Interviewer: The target is an acyl carrier protein from Streptosporangiaceae, possibly one domain of a larger chain. Its sequence is: MLRERLAELVSKASGGDLAAADVLAADCSLPALGLNSLAYLRLIDMVETEFGCDVDLDGGYLDTLDGLAGHIAAHTGEDGDGEHSGGQRR

The starting design is a 75-residue minibinder: SRPKRMFEEAKPRLRPITELEREVERMREAEGAGPGVPPGPRAAALQRQIRPLQSELSADFAALLAEVERLRRQQ

Where does it sit?

Designer: Its two helices lie against a helical stretch of the target, from Ser37 to Thr49, and the following loop. There the target offers hydrophobic Leu38, Leu41, Ile44 and Leu57 alongside charged Arg42, Asp45 and Glu48. All structures here are predictions, and every verdict on binding is computed from them, not measured.

Interviewer: That design is our baseline. What happens with Phe7→His and Ile50→Leu in the binder?

Designer: Phe7, on the first helix, rests against target Leu41, Ile44, Glu48 and Leu57, while Ile50, on the second, has no consistent target contact. Predicted affinity is essentially unchanged, so the baseline stays. His7 still touches target Leu57 and hydrogen-bonds to Glu48 and the Val55 backbone. Leu50 remains uninvolved, and binder Phe61 reaches target Ile44. The new contacts may offset the lost packing.

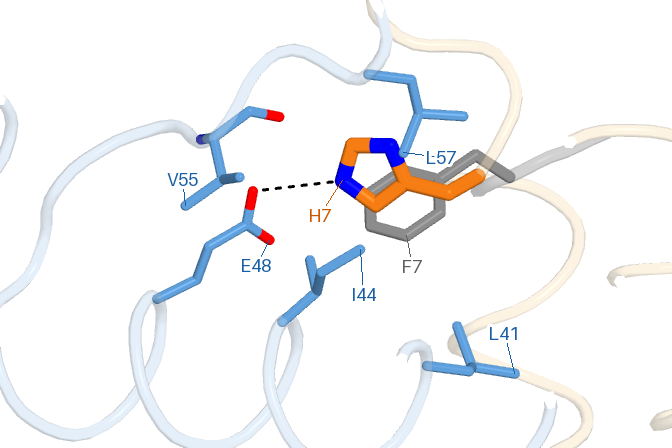
Phe7→His, with the old side chain gray, the new one orange, and target Leu41, Ile44, Glu48, Val55 and Leu57 blue. Here and below, any dashes link polar atoms that lie close in one sampled model; the discussion ignores those that don't recur across predictions.

Interviewer: What about Lys11→Ser together with Leu57→Glu?

Designer: Lys11 forms a salt bridge with target Glu48, and the binder's own Leu57 lies against target Leu38 and Leu41. This mutant is a far poorer predicted binder, with no reliable placement on the target. Losing the bridge or putting a carboxylate against leucines could each be responsible.

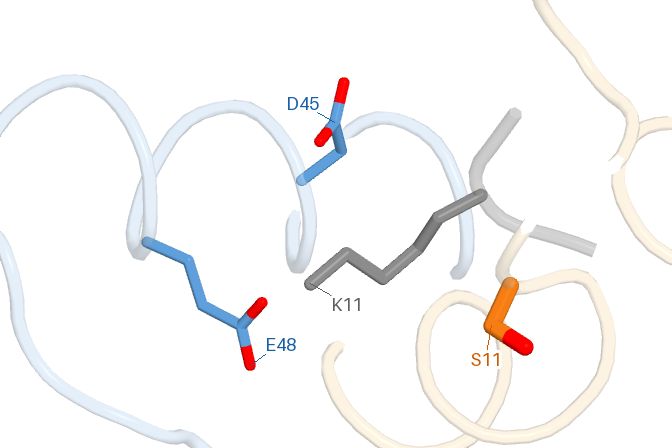
Lys11→Ser, laid onto the baseline's pose, with target Asp45 and Glu48.

Interviewer: And Thr18→Glu?

Designer: Thr18, on the first helix, has no lasting contact with the target. The mutant outperforms the baseline in silico and replaces it. Glu18 sits near target Asp45, a like charge, which hardly explains a gain. However, binder Arg15 now forms a salt bridge with Asp45, binder Lys11 also touches that aspartate, and binder Phe61 meets target Ile44. The benefit may be indirect, through repositioned neighbours.

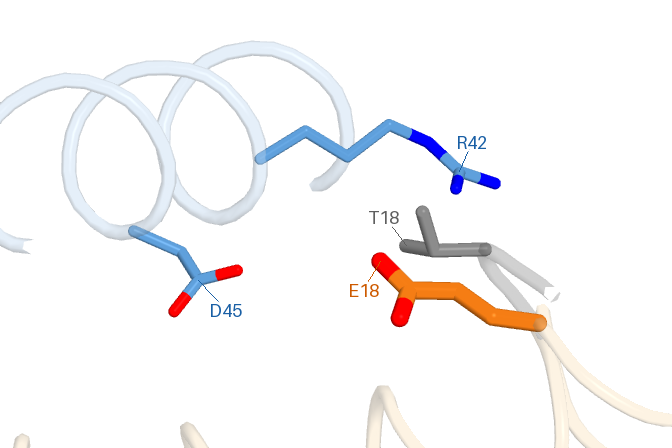
Thr18→Glu with target Arg42 and Asp45.

Interviewer: With Glu18 in place, how do Ser1→Tyr and Phe7→Ile fare?

Designer: Ser1, at the binder's tip, has no steady partner, and Phe7 still touches target Leu41, Ile44, Glu48 and Leu57. The prediction is about level, and neither mutation is kept. Tyr1 finds no partner either. Ile7 retains target Ile44 and Leu57, and binder Leu65 also meets that leucine, so an aromatic ring at position 7 seems dispensable.

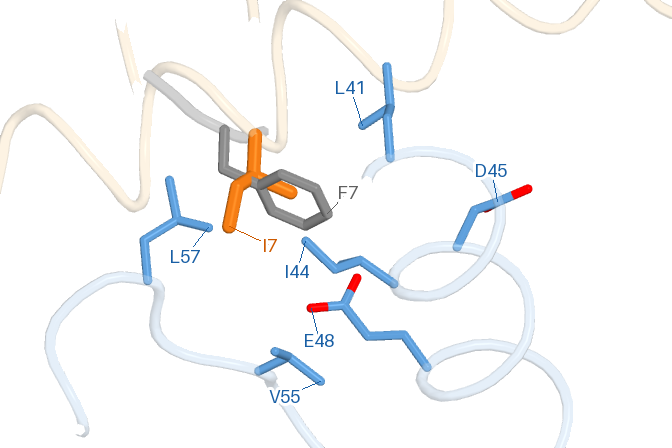
Phe7→Ile with target Leu41, Ile44, Glu48 and Leu57 among the residues drawn.

Interviewer: What does Leu14→Ala do?

Designer: Leu14 reaches from the first helix to target Leu41, Arg42 and Asp45. Predicted affinity is much lower, and no convincing bound arrangement emerges. Alanine's methyl group is probably too small to fill the space between the two proteins.

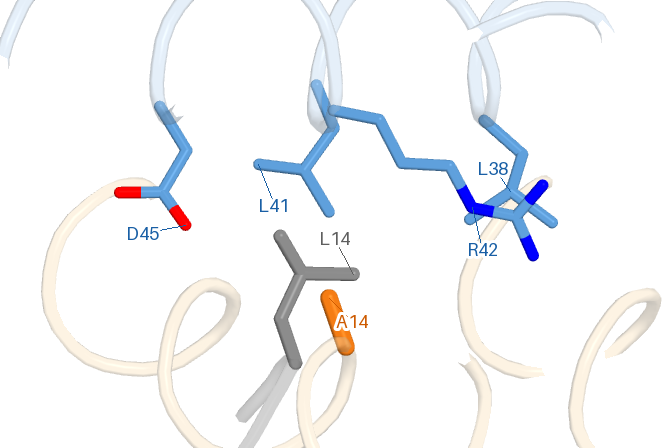
Leu14→Ala with target Leu38, Leu41, Arg42 and Asp45.

Interviewer: How about Glu21→Arg?

Designer: Glu21, farther along that helix, makes a salt bridge with target Arg42. The mutant underperforms in silico, and its position on the target is uncertain. Reversing the charge presumably removes an attraction and may add repulsion between the arginines.

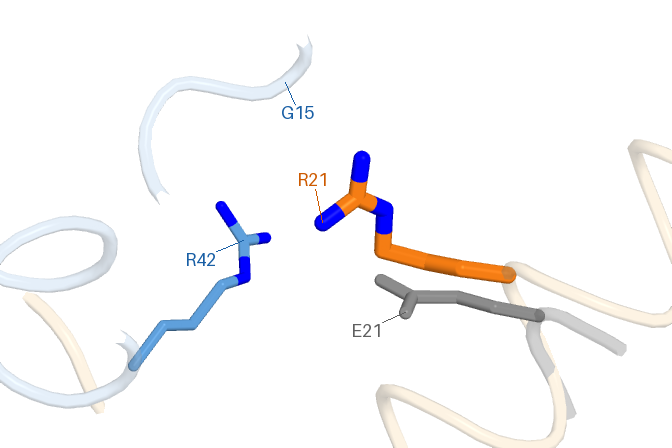
Glu21→Arg with target Gly15 and Arg42.

Interviewer: What comes of pairing Leu14→Trp with Leu65→Tyr?

Designer: Leu14 contacts target Leu41, Arg42 and Asp45, whereas Leu65, on the second helix, only grazes target Ser37 and Leu57. The result is a much poorer predicted binder that cannot be placed with confidence. Tryptophan may be too bulky for the space leucine fills, though the tyrosine could share the blame.

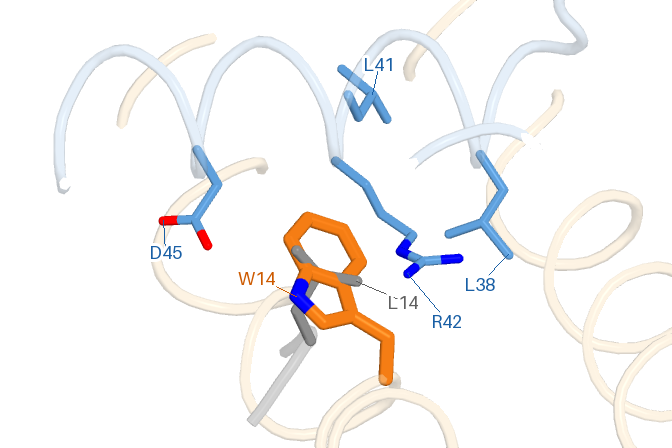
Leu14→Trp with target Leu38, Leu41, Arg42 and Asp45.

Interviewer: And Glu21→Ala?

Designer: This again replaces the glutamate paired with target Arg42. Predicted affinity is lower. Ala21 makes no regular contact, and a new salt bridge between binder Arg72 and target Asp63 does not make up the difference. Since both alanine and arginine fall short, the acid itself appears to matter.

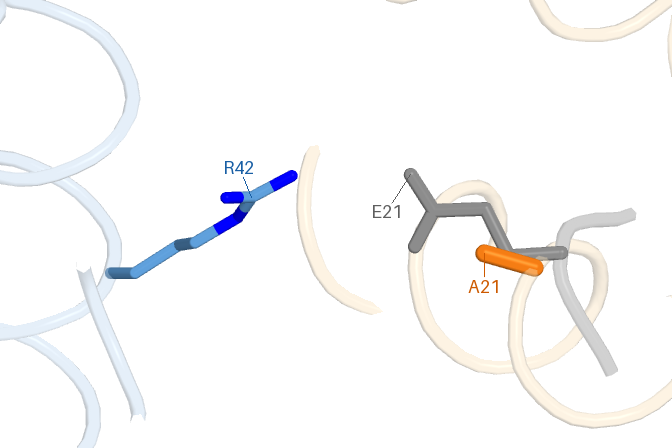
Glu21→Ala with target Arg42.

Interviewer: What about Glu8→Asp?

Designer: Glu8, on the first helix, lies near target Glu48, another negative charge. The mutant performs about the same in silico, so Glu8 stays. The shorter aspartate has no persistent target contact, which suggests that the original pairing of like charges costs little.

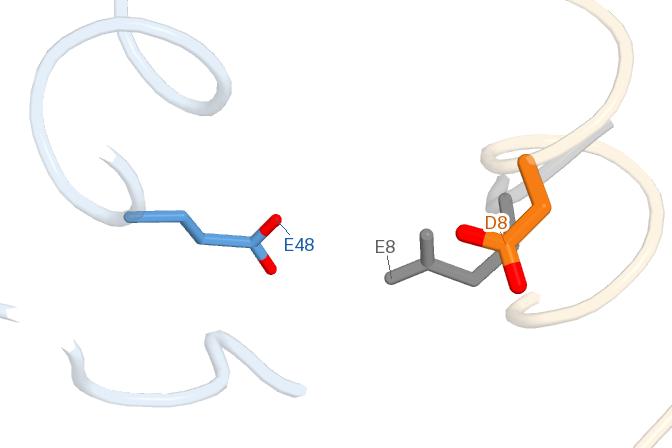
Glu8→Asp with target Glu48.

Interviewer: How does the binder respond to Leu57→Lys with Ala62→Gly?

Designer: Both are on the second helix, where Leu57 covers target Leu38 and Leu41, and Ala62 just brushes target Ser37. Predicted affinity falls sharply, leaving no trustworthy pose. A charged side chain probably suits those leucines poorly, and glycine may loosen the helix, but the effects cannot be separated.

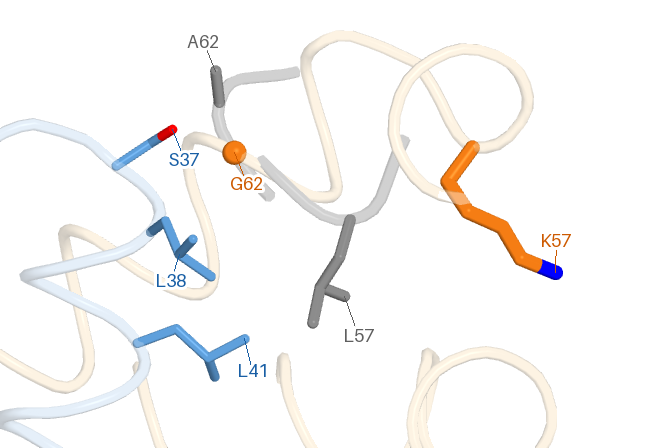
Leu57→Lys and Ala62→Gly, laid onto the baseline's pose, with target Ser37, Leu38 and Leu41.

Interviewer: And Lys11→Tyr?

Designer: In this baseline, Lys11 touches target Asp45 and bridges to Glu48. The mutant underperforms by a wide margin in silico, with no clear binding mode. As this is a single mutation, it points to the lysine itself, whose flexible, positive side chain likely suits those acids better than a neutral ring does.

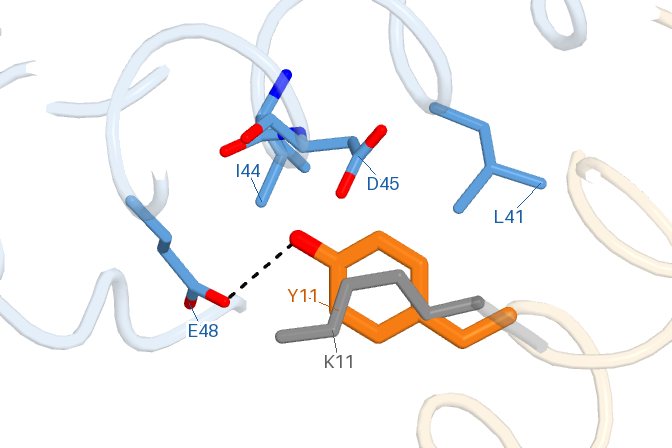
Lys11→Tyr with target Leu41, Ile44, Asp45 and Glu48.

Interviewer: What happens with Ala10→Leu?

Designer: Ala10, on the first helix, makes only glancing contact with target Leu41. This mutant is a better predicted binder and becomes the baseline. Leu10 itself has no steady target contact. Elsewhere, binder Lys4 gains a hydrogen bond to the backbone of target Val55, and binder Phe7 loses touch with target Glu48. Leucine might adjust the binder's internal packing, but the contacts give no clear explanation.

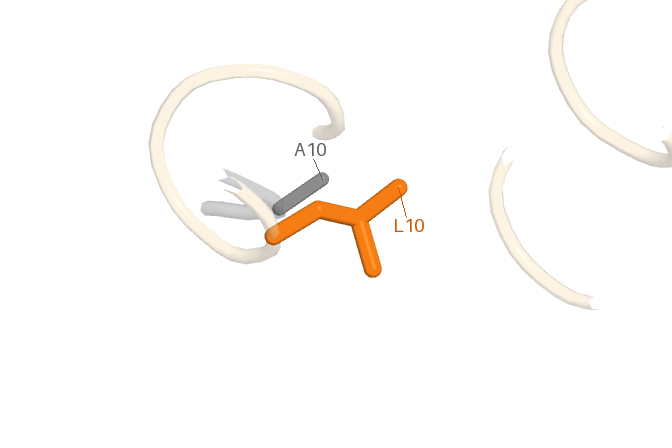
Ala10→Leu, with no target residue near enough to be drawn.

Interviewer: Carrying Leu10 and Glu18, what does the binder make of Leu57→Pro?

Designer: That leucine still sits against target Leu38 and Leu41. Predicted affinity is far lower, and the complex has no dependable arrangement. Proline lacks the backbone hydrogen that a helix relies on, so it may distort the second helix while also giving up leucine's hydrophobic fit.

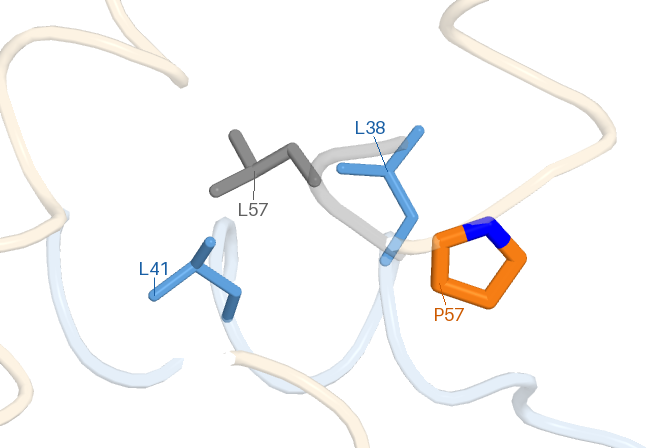
Leu57→Pro, laid onto the baseline's pose, with target Leu38 and Leu41.

Interviewer: And next door, Ser58→Leu?

Designer: Ser58 hydrogen-bonds to target Ser37 through both backbone and side chain. It also touches target Leu38 and bonds to that residue's backbone. The mutant is a poorer predicted binder. Leu58 keeps the backbone bond to Ser37 and leans on target Asn36 and Leu38, but the other hydrogen bonds disappear. Their loss, or added bulk at a close approach, could explain the drop.

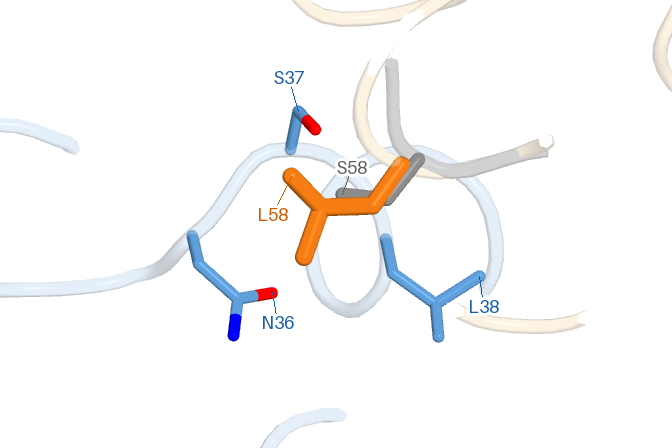
Ser58→Leu with target Asn36, Ser37 and Leu38.

Interviewer: How does Leu14→Lys compare?

Designer: Leu14 currently rests on target Arg42 and Asp45. Predicted affinity is lower with lysine. Lys14 touches target Leu41 and forms a salt bridge with Asp45, but binder Arg15 loses its own bridge to that aspartate. The mutation seems merely to trade one ion pair for another while sacrificing the packing against Arg42.

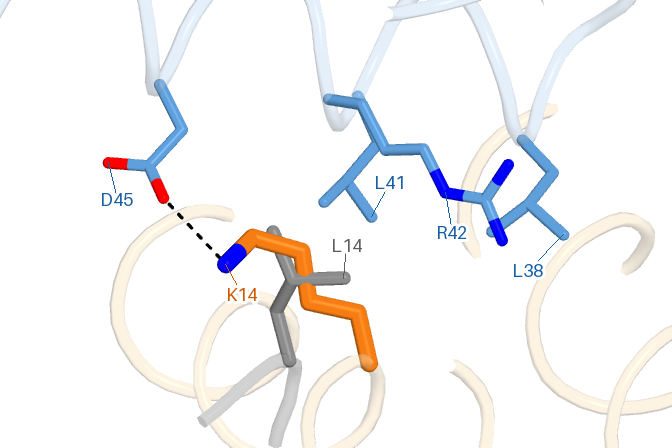
Leu14→Lys with target Leu38, Leu41, Arg42 and Asp45.

Interviewer: What about Pro16→Gly combined with Ser58→Gly?

Designer: Pro16, in the first helix, has no regular target contact, while Ser58 has its hydrogen bonds to target Ser37 and Leu38. The pair outperforms the baseline in silico, and both are carried forward. Gly16 stays clear of the target, Gly58 keeps only the backbone bond to Ser37, and binder Lys11 loses its contact with target Asp45. Removing proline may relax the first helix, or glycine may let the second sit closer, so neither mutation can take sole credit. Serine's hydroxyl does look dispensable here, making bulk the likelier problem with Leu58.

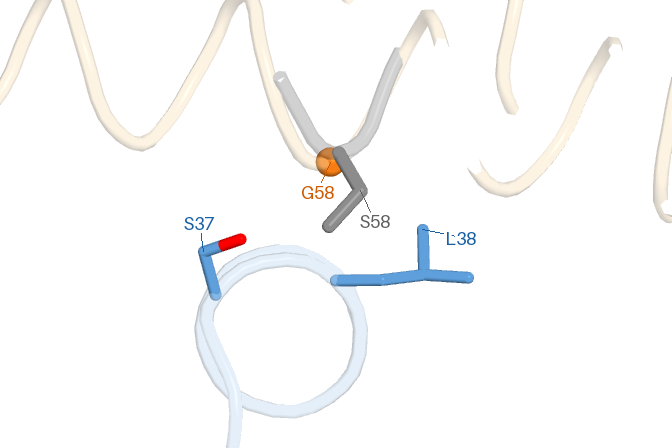
Ser58→Gly with target Ser37 and Leu38.

Interviewer: On that baseline, what does Leu14→Ile do?

Designer: Leu14 still lies against target Arg42 and Asp45. Its isomer gives a poorer predicted binder. Ile14 touches target Leu41 and Asp45 but not Arg42. Shape seems to count as well as hydrophobicity, since isoleucine has the same size but branches nearer the backbone.

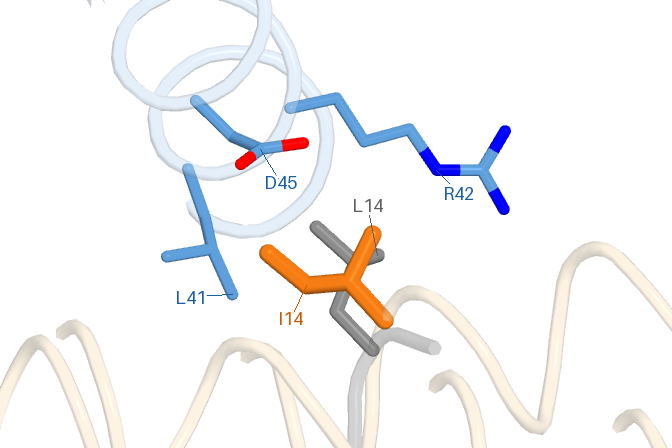
Leu14→Ile with target Leu41, Arg42 and Asp45.

Interviewer: And Leu64→Tyr?

Designer: Leu64, on the second helix, meets Leu57 in the target's loop. The mutant underperforms heavily in silico. Tyr64 still touches that leucine, and binder Leu65 gains contact with target Tyr40, so the contacts do not account for the drop. The larger, more polar ring may simply fit less well.

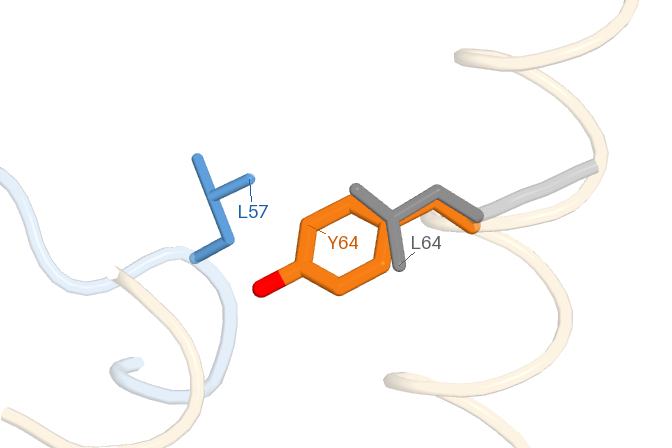
Leu64→Tyr with target Leu57.

Interviewer: Which design comes out best overall?

Designer: The one carrying Ala10→Leu, Pro16→Gly, Thr18→Glu and Ser58→Gly. It is a far better predicted binder than the starting design, with a confidently modelled interface. Its sequence is: SRPKRMFEELKPRLRGIEELEREVERMREAEGAGPGVPPGPRAAALQRQIRPLQSELGADFAALLAEVERLRRQQ

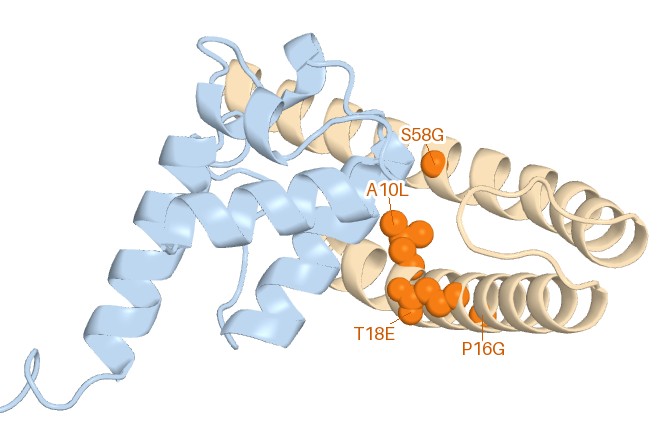
The whole final complex, with the target pale blue, the binder pale orange, and side chains that differ from the start as orange spheres.

Interviewer: So what does this target want from a binder?

Designer: The predictions favor a hydrophobic centre bordered by matching charges. Binder Leu57 covers target Leu38 and Leu41, binder Leu64 meets target Leu57, and binder Phe7 and Phe61 span target Leu41, Ile44 and Leu57. Position 7 appears tolerant of histidine or isoleucine, whereas Phe61 is untested. At position 14, against target Arg42 and Asp45, leucine is preferred to alanine, lysine and even isoleucine.

Around that centre, they favor binder Lys11 opposite target Glu48, and binder Glu21 opposite target Arg42. The final model also pairs binder Arg15 with target Asp45, and binder Lys4 with target Glu48 and Asp54. Position 58 seems best kept small, with its backbone bonded to target Ser37. Positions with little direct contact, such as 10 and 18, can also raise predicted affinity.

They disfavor losing the charge at 11 or 21, a bulky residue at 58, tyrosine at 64 and proline at 57. Charges at binder position 57 and tryptophan at 14 also look worth avoiding, though that evidence comes only from paired mutations.